The surface this binder covers consists of a β-strand with backbone available for pairing, a largely hydrophobic patch on a neighbouring helix, and the loops around them. It belongs to a PRISE-like Rossmann-fold domain-containing protein from Rotaria, and the binder is a 70-residue minibinder. All structures and outcomes here are computed, and none has been confirmed by experiment.

Target sequence: MTSSTTPAKVACVWGANGISGMAMIEILAQQSRSEWSKIISISRRPMLSDIEDDRIHFISIDIMKASVDEIASELIKVDGHTITHMFHYTYIEKMDENELDEVNKTLLQKALDATEKVAGKNVQCISLQTGYKYYGVHKGPKYMAPIPFSEEASRHEGLNFYYIQ

Starting binder: SYRIYIIGRDGLRVTLYSYRTDTGERDSKTIEAKDEEQLREVRKIIALVFISGFSIEELSEMLQEAFGIN

The predicted pose of the binder on its target:
């Protein structure tokens, strides 16, 4: 006899107004409410999608201006401790390659830090989208590799992630 | 333990990496869509992988069935 005590999943979609973010929210809204109970939607500007689903909880956050603690406070308001799946599709375009790297590393790291602070061990899945230059995408498939979290850093400092050029 | 997925995009080419923190297993798949319409459909299939926890192998099967992509 199988138990039905498995908690429902909670999605947190960063970059909700991008092509990937809007697509993810659309797919999530098609899933059963018993499987997915909440869809936290995050972008700087108001949500472009007009999908009507009461599981969607929108937060307006400017990640670059907010502190990790401020971001964490926003997540707490929507019961962010329940987050099981993080989808990070936030991206800021910059002409200078060094600025592009630094800004997008900051976006990801702050989102990871806030998520770890609030949801910690409840997170089951992290899904990232990067620009073509991160993880070796622009050089072809053999140069792309995931950057695993350090086991020690993951236990001590929570989620910690590095980019590979 | 958890799964990490990383998606990179270069034009019509999308690469998906998967990493499992409990086993250290890594896998990857590069998909080349023929146009923007197919790319949108490929992204939807990838989204299903993320929400269902399917493997890269299962993604490949879904893509082959839907579009004949290996």
């Amino acid at each position: 006899m199988t138990s039905s005590t498995t908690p429902a999943k909670v999605a947190c979609v960063w970059g909700a107004n991008g092509i990937s973010g809007m697509a993810m929210i659309e797919i999530l809204a098609q899933q059963s409410r018993s499987e997915w109970s909440k869809i936290i939607s995050i972008s700087r500007r108001p949500m472009l999608s007009d999908i009507e689903d009461d599981r969607i909880h929108f937060i307006s956050i400017d990640i670059m201006k907010a502190s990790v603690d401020e971001i964490a406070s926003e997540l707490i308001k929507v019961d962010g401790h329940t987050i099981t799946h993080m989808f990070h599709y936030t991206y800021i375009e910059k002409m200078d390659e060094n600025e592009l790297d630094e800004v997008n590393k900051t976006l990801l790291q702050k989102a990871l830090d806030a998520t770890e602070k609030v949801a910690g061990k409840n997170v089951q899945c992290i899904s990232l989208q990067t620009g073509y230059k991160y993880y070796g995408v622009h050089k072809g498939p053999k140069y792309m590799a995931p950057i695993p979290f350090s086991e020690e850093a993951s236990r001590h400092e929570g989620l910690n992630f590095y980019y590979i050029q | 333990s958890y799964r990490i997925y990383i998606i990179g995009r270069d034009g019509l080419r999308v690469t998906l990496y998967s990493y499992r923190t409990d086993t250290g297993e890594r896998d990857s798949k590069t998909i080349e869509a023929k146009d923007e319409e197919q790319l949108r459909e490929v992204r939807k299939i990838i989204a299903l992988v993320f929400i269902s926890g399917f493997s890269i192998e299962e993604l490949s099967e879904m893509l082959q069935e839907a579009f004949g992509i290996n």

Each mutant is made from and compared with the reference, the best design so far, which is initially the starting binder. Replacements always refer to binder residues.

Problem: D10, on the binder's first strand, rests against target Y132. Rate D10G for predicted binding: helps, hurts, or neutral?

Solution: Neutral. Glycine only grazes Y132, while binder R9 gains a backbone hydrogen bond to target T130. The aspartate side chain appears dispensable, and the reference stays.

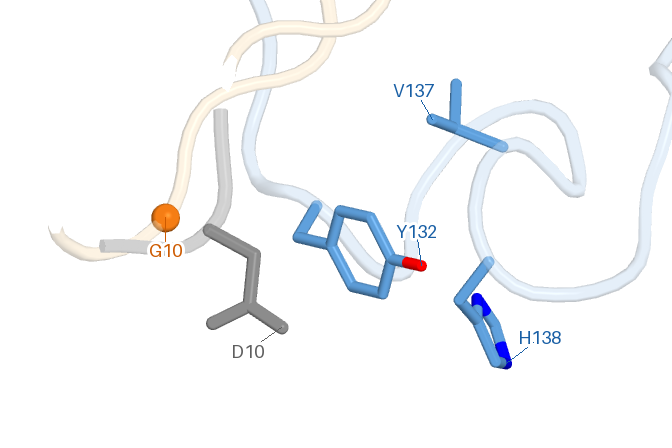
D10G near target Y132, V137 and H138, with the old side chain gray, the new one orange and target residues blue. The close-ups each come from a single predicted structure, whose polar contacts are dashed; the text counts only contacts that most of the models share.

Problem: T30, on the binder's third strand, has no lasting contact with the target. Label T30V as a predicted gain, loss, or neutral for binding.

Solution: Neutral. Valine makes no lasting contact either, so exchanging a hydroxyl for a methyl probably goes unnoticed at the interface.

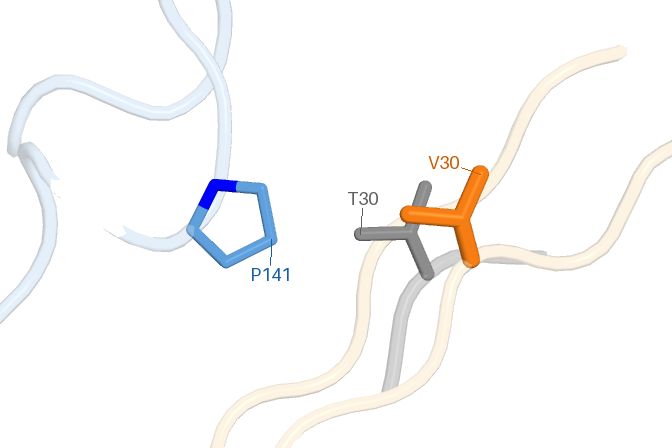
T30V, shown with target P141.

Problem: Y2, in the binder's opening loop, lies against target Q124, I126, F149 and L159. In what direction, if any, would Y2R move predicted binding?

Solution: Upward, by a large margin. Arginine forms a salt bridge with target E116, hydrogen-bonds to the backbone of G120 and V123, and touches V123 and Q124. Its long reach and charged, hydrogen-donating tip likely suit these polar groups better than a ring does. Y2R becomes the reference.

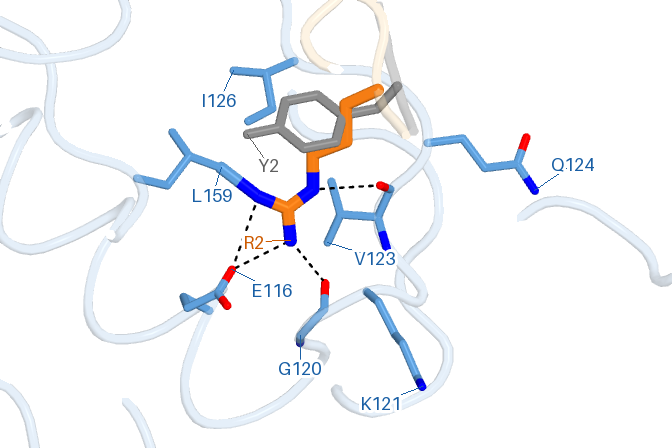
Y2R among target E116, G120, V123, Q124 and I126.

Problem: Binder Y5 touches target C125 and S127, and its backbone pairs with I126 and L128. Would Y5R strengthen the modelled grip on the target?

Solution: No, it greatly weakens the predicted grip. Arginine keeps the backbone pairing and the S127 contact but loses C125. A flexible, charged side chain is probably a poor substitute for a flat ring lying over this strand.

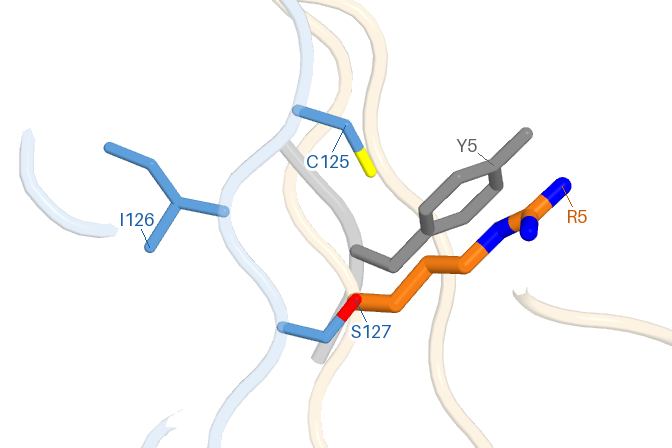
Y5R beside target C125, I126 and S127.

Problem: Binder S1 only brushes target V123 and Q124. Does S1Y compromise predicted binding?

Solution: Yes, it does. Tyrosine hydrogen-bonds to target E116 and rests on V123 and I126, while binder R2 stops packing against V123. The newcomer may be competing with R2 for the same partners, so added contacts need not be an advantage.

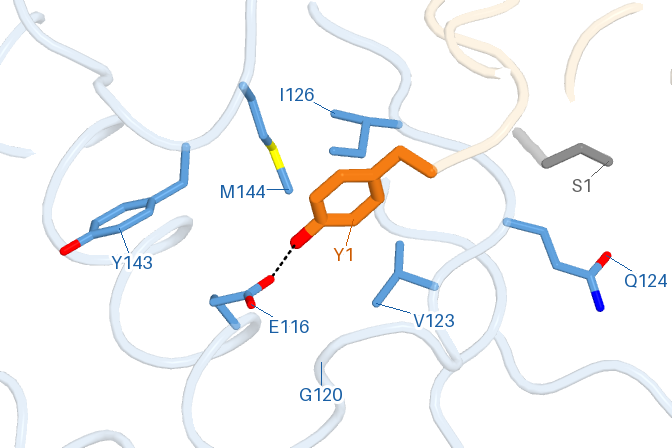
S1Y near target E116, V123 and I126, with the old binder laid onto the new pose.

Problem: Binder R2 holds target E116 by a salt bridge, bonds to the backbone of G120 and V123, and touches V123 and Q124. Rate R2H for predicted binding: helps, hurts, or neutral?

Solution: It hurts badly. The mutant cannot be placed reliably on the target, so its contacts are unknown. Histidine is shorter and mostly uncharged, and plausibly cannot reproduce the arginine's network.

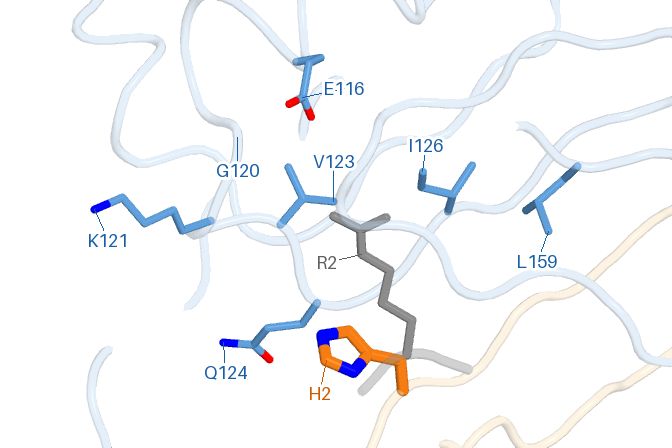
R2H, shown with target E116, G120, V123 and Q124.

Problem: Binder R3 pairs through its backbone with target Q124 and I126. Label R3E as a predicted gain, loss, or neutral.

Solution: Loss. The pairing survives, and binder Y19 even picks up target I147, so the contacts do not explain the drop. An unfavorable effect of reversing the charge is one possibility.

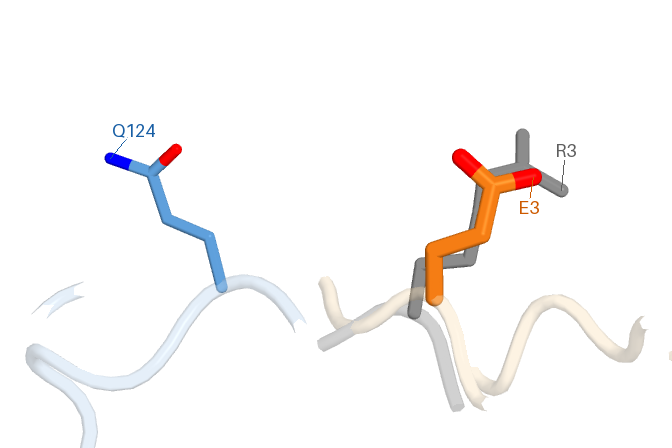
R3E beside target Q124.

Problem: Binder S1 grazes target V123 and Q124, and binder D10 leans on target Y132. Which way, if any, would S1Y/D10W move predicted binding?

Solution: Downward. Y1 meets target V123 and I126, W10 finds no stable partner, and the binder shifts. Its R2 gains a backbone bond to target Q124 but loses the E116 salt bridge and the bonds to G120 and V123. That disruption is a likely cause. S1Y is already unfavorable alone, and the share due to D10W is unknown.

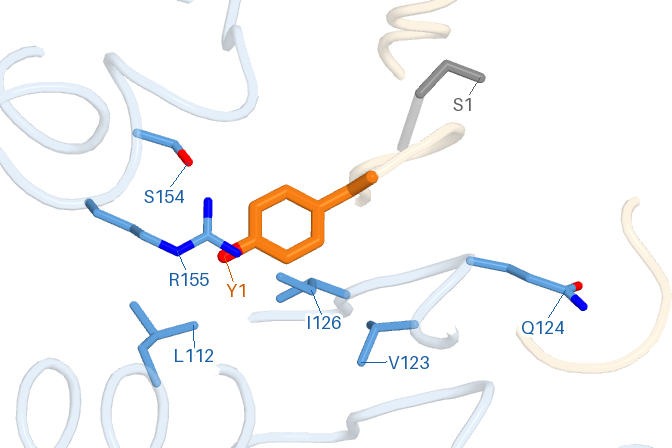
S1Y in the double mutant, near target V123, Q124 and I126.

Problem: F50, on the binder's first helix, sits against target M24 and S127. Would F50I strengthen the modelled grip?

Solution: Yes, predicted binding strengthens. Isoleucine keeps those partners and adds target F87, while binder I4, I6 and I7 gain target I164, M144 and Y89, respectively. The smaller, branched side chain may let both helix and strand settle more snugly. The reference is now Y2R/F50I.

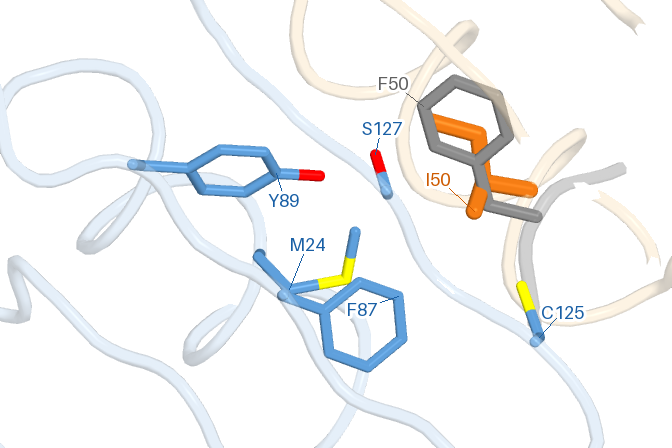
F50I among target M24, F87, Y89 and S127.

Problem: Y19, on the binder's second strand, has no persistent target contact in the reference. Tell me if Y19K compromises predicted binding.

Solution: Yes, it does. Lysine has no persistent contact either, and binder R43 gains a hydrogen bond to target Q129, which leaves the decline unexplained. Tyrosine might help support the binder's own sheet.

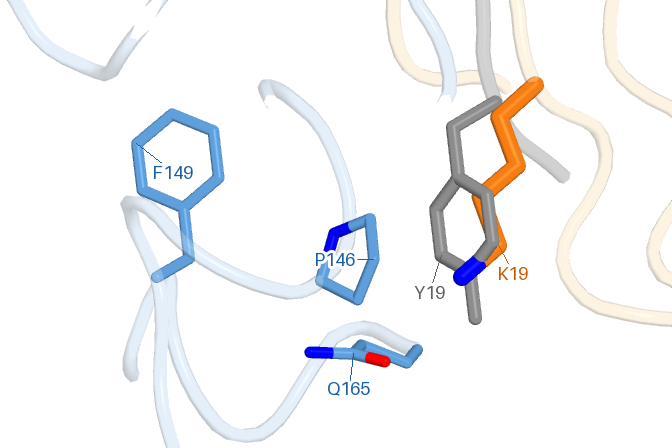
Y19K, shown with target P146, F149 and Q165.

Problem: Binder D10 still lies against target Y132. Rate D10I for predicted binding: helps, hurts, or neutral?

Solution: Neutral. Isoleucine also touches Y132, while binder I6, T15 and S28 lose target M144, V137 and P141, respectively. Together with D10G, this suggests that the side chain at position 10 contributes little.

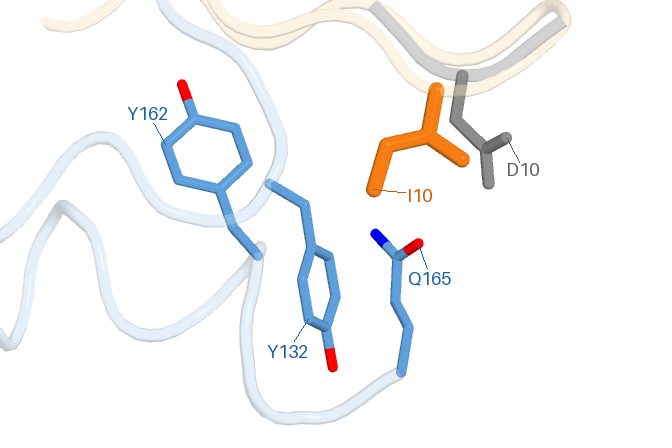
D10I near target Y132, Y162 and Q165.

Problem: On the binder's second strand, Y17 touches target P141 and M144, while Y19 has no regular partner. Label Y17F/Y19T as a predicted gain, loss, or neutral.

Solution: Loss. F17 adds target V137 and T19 skims P146, but binder R2 loses its hold on target G120 and V123. Neither replacement can be blamed alone, although the result fits the earlier suggestion that Y19 is useful.

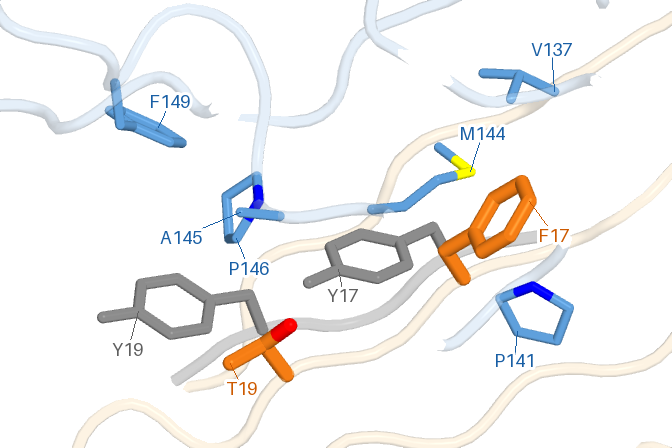
Y17F/Y19T near target V137, P141, M144 and P146.

Problem: Binder Y5 covers target C125 and S127 and pairs with the backbone of I126 and L128. In what direction, if any, would Y5F move predicted binding?

Solution: No direction; it stays about level. Phenylalanine preserves all of these contacts, though some change elsewhere. Set beside Y5R, this suggests that the ring matters and its hydroxyl is optional. The reference keeps Y5.

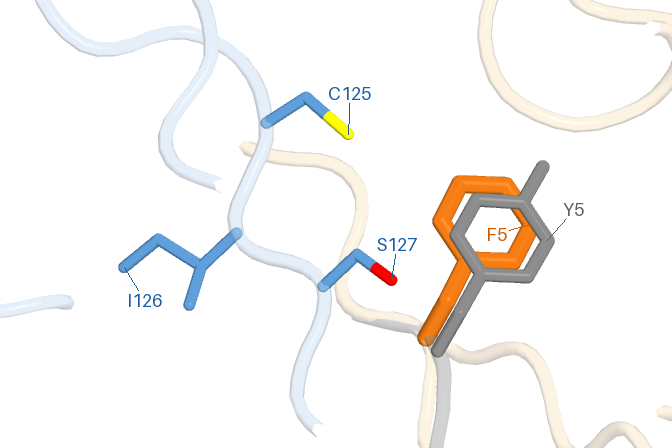
Y5F beside target C125, I126 and S127.

Problem: L48, on the binder's first helix, touches target I27. Would L48R strengthen the modelled grip?

Solution: No, predicted binding stays roughly where it was. Arginine retains I27 and hydrogen-bonds to target Q30, while binder K44 stops packing against target E26. The arginine's hydrocarbon stem probably stands in for leucine, and the new bond brings no evident net benefit.

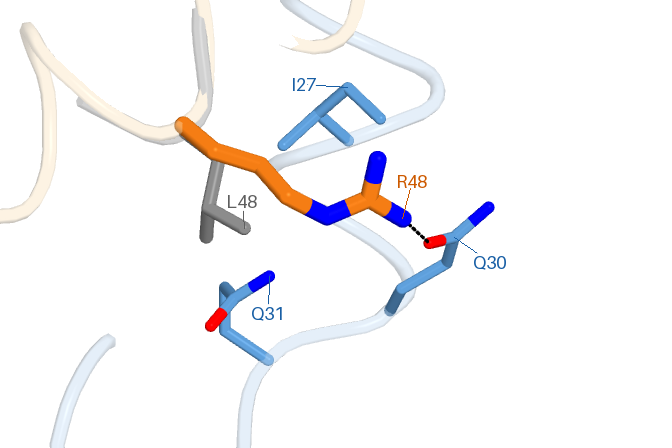
L48R near target I27, Q30 and Q31.

Problem: Binder I7 touches target Y89 and Q129 and pairs with L128 and T130. Binder I51 nestles among target M24, L28, Q31, W36 and F87. Does I7L/I51V compromise predicted binding?

Solution: Yes, it does. L7 keeps the backbone pairing but loses Y89 and Q129, V51 gives up F87 and picks up target I27, and binder I4 loses target I164. Side-chain shape and reach seem to matter even among similar hydrophobic residues, though either replacement could be responsible.

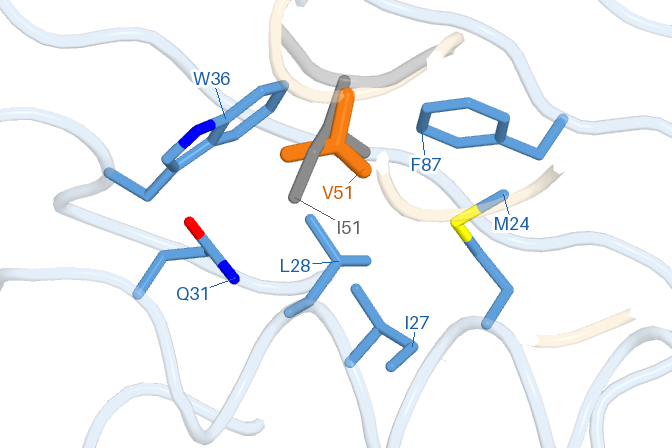
I51V in the double mutant, among target M24, I27, L28, Q31, W36 and F87.

Problem: K44, on the binder's first helix, lies along target E26 and I27 and forms a salt bridge with E26. Rate K44H for predicted binding: helps, hurts, or neutral?

Solution: Neutral. Histidine hydrogen-bonds to E26 and touches target A23 and I27, which apparently makes up for the salt bridge. The reference remains Y2R/F50I.

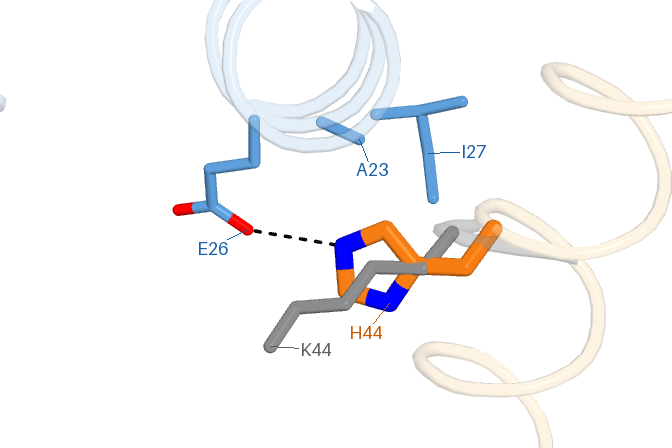
K44H beside target A23, E26 and I27.

Problem: Binder R3 pairs with the backbone of target Q124 and I126, and binder G8 scarcely reaches target T130 and V137. Label R3S/G8V as a predicted gain, loss, or neutral.

Solution: Gain. S3 keeps the pairing, and V8 now packs against T130 and V137, although some contacts elsewhere lapse. Valine may fill spare room and favors a strand more than glycine does, but neither replacement is tested alone. Both join the reference.

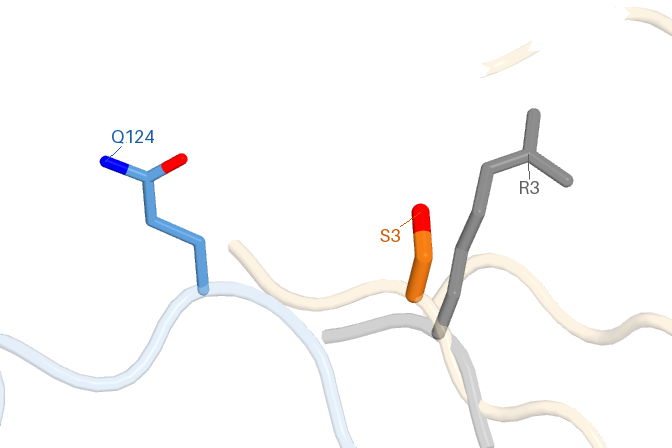
R3S in the double mutant, beside target Q124.

Problem: R43, on the binder's first helix, rests on target I19. Which way, if any, would R43L move predicted binding?

Solution: Upward. Leucine keeps I19, and binder L39 joins it there. Binder V8 gains target Y132 and Y5 adds a backbone hydrogen bond to target S127, while binder I4 loses target F149. A nonpolar side chain probably suits I19 better than a charged one. R43L is carried forward.

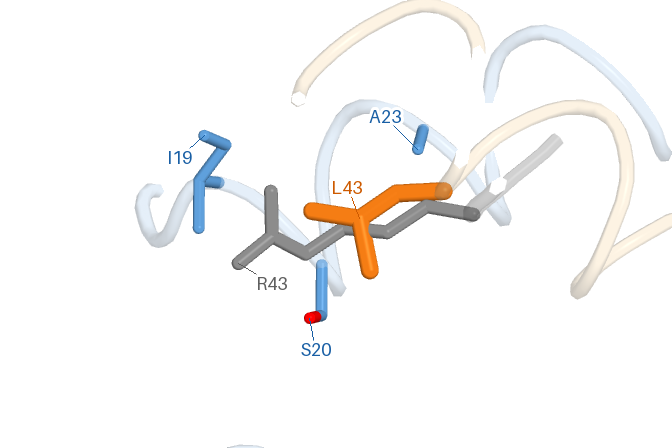
R43L near target I19, S20 and A23.

The best design of the series is Y2R/R3S/G8V/R43L/F50I. Its predicted binding is far better than the starting binder's, and its interface is modelled with confidence.

Final binder: SRSIYIIVRDGLRVTLYSYRTDTGERDSKTIEAKDEEQLREVLKIIALVIISGFSIEELSEMLQEAFGIN

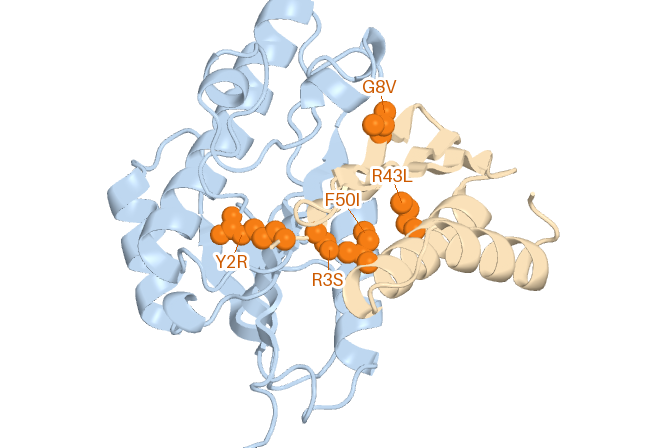
The final complex, with the target pale blue, the binder pale orange and the side chains that differ from the start as orange spheres.

The predictions favor a binder whose first strand pairs with the target backbone from Q124 to T130, using positions 3, 5, 7 and 9. Along that strand they favor an aromatic ring at 5, with serine at 3 and valine at 8 supported as a pair. Just before it, arginine at 2 gives the largest predicted gain. In the final model it bonds to the backbone of target G120, V123 and Y163 without the earlier E116 salt bridge, so hydrogen bonding may be its more lasting role.

On the binder's helix, the predictions favor branched hydrophobic residues: leucine at 43 against target I19, and isoleucine at 50 against target F87 and S127. The isoleucines at binder positions 7 and 51 are best kept, on the evidence of a joint replacement. Positions 10, 30, 44 and 48 tolerate the single replacements tried. The choices to avoid in the binder are tyrosine at 1, histidine at 2, glutamate at 3, arginine at 5 and giving up the tyrosine at 19.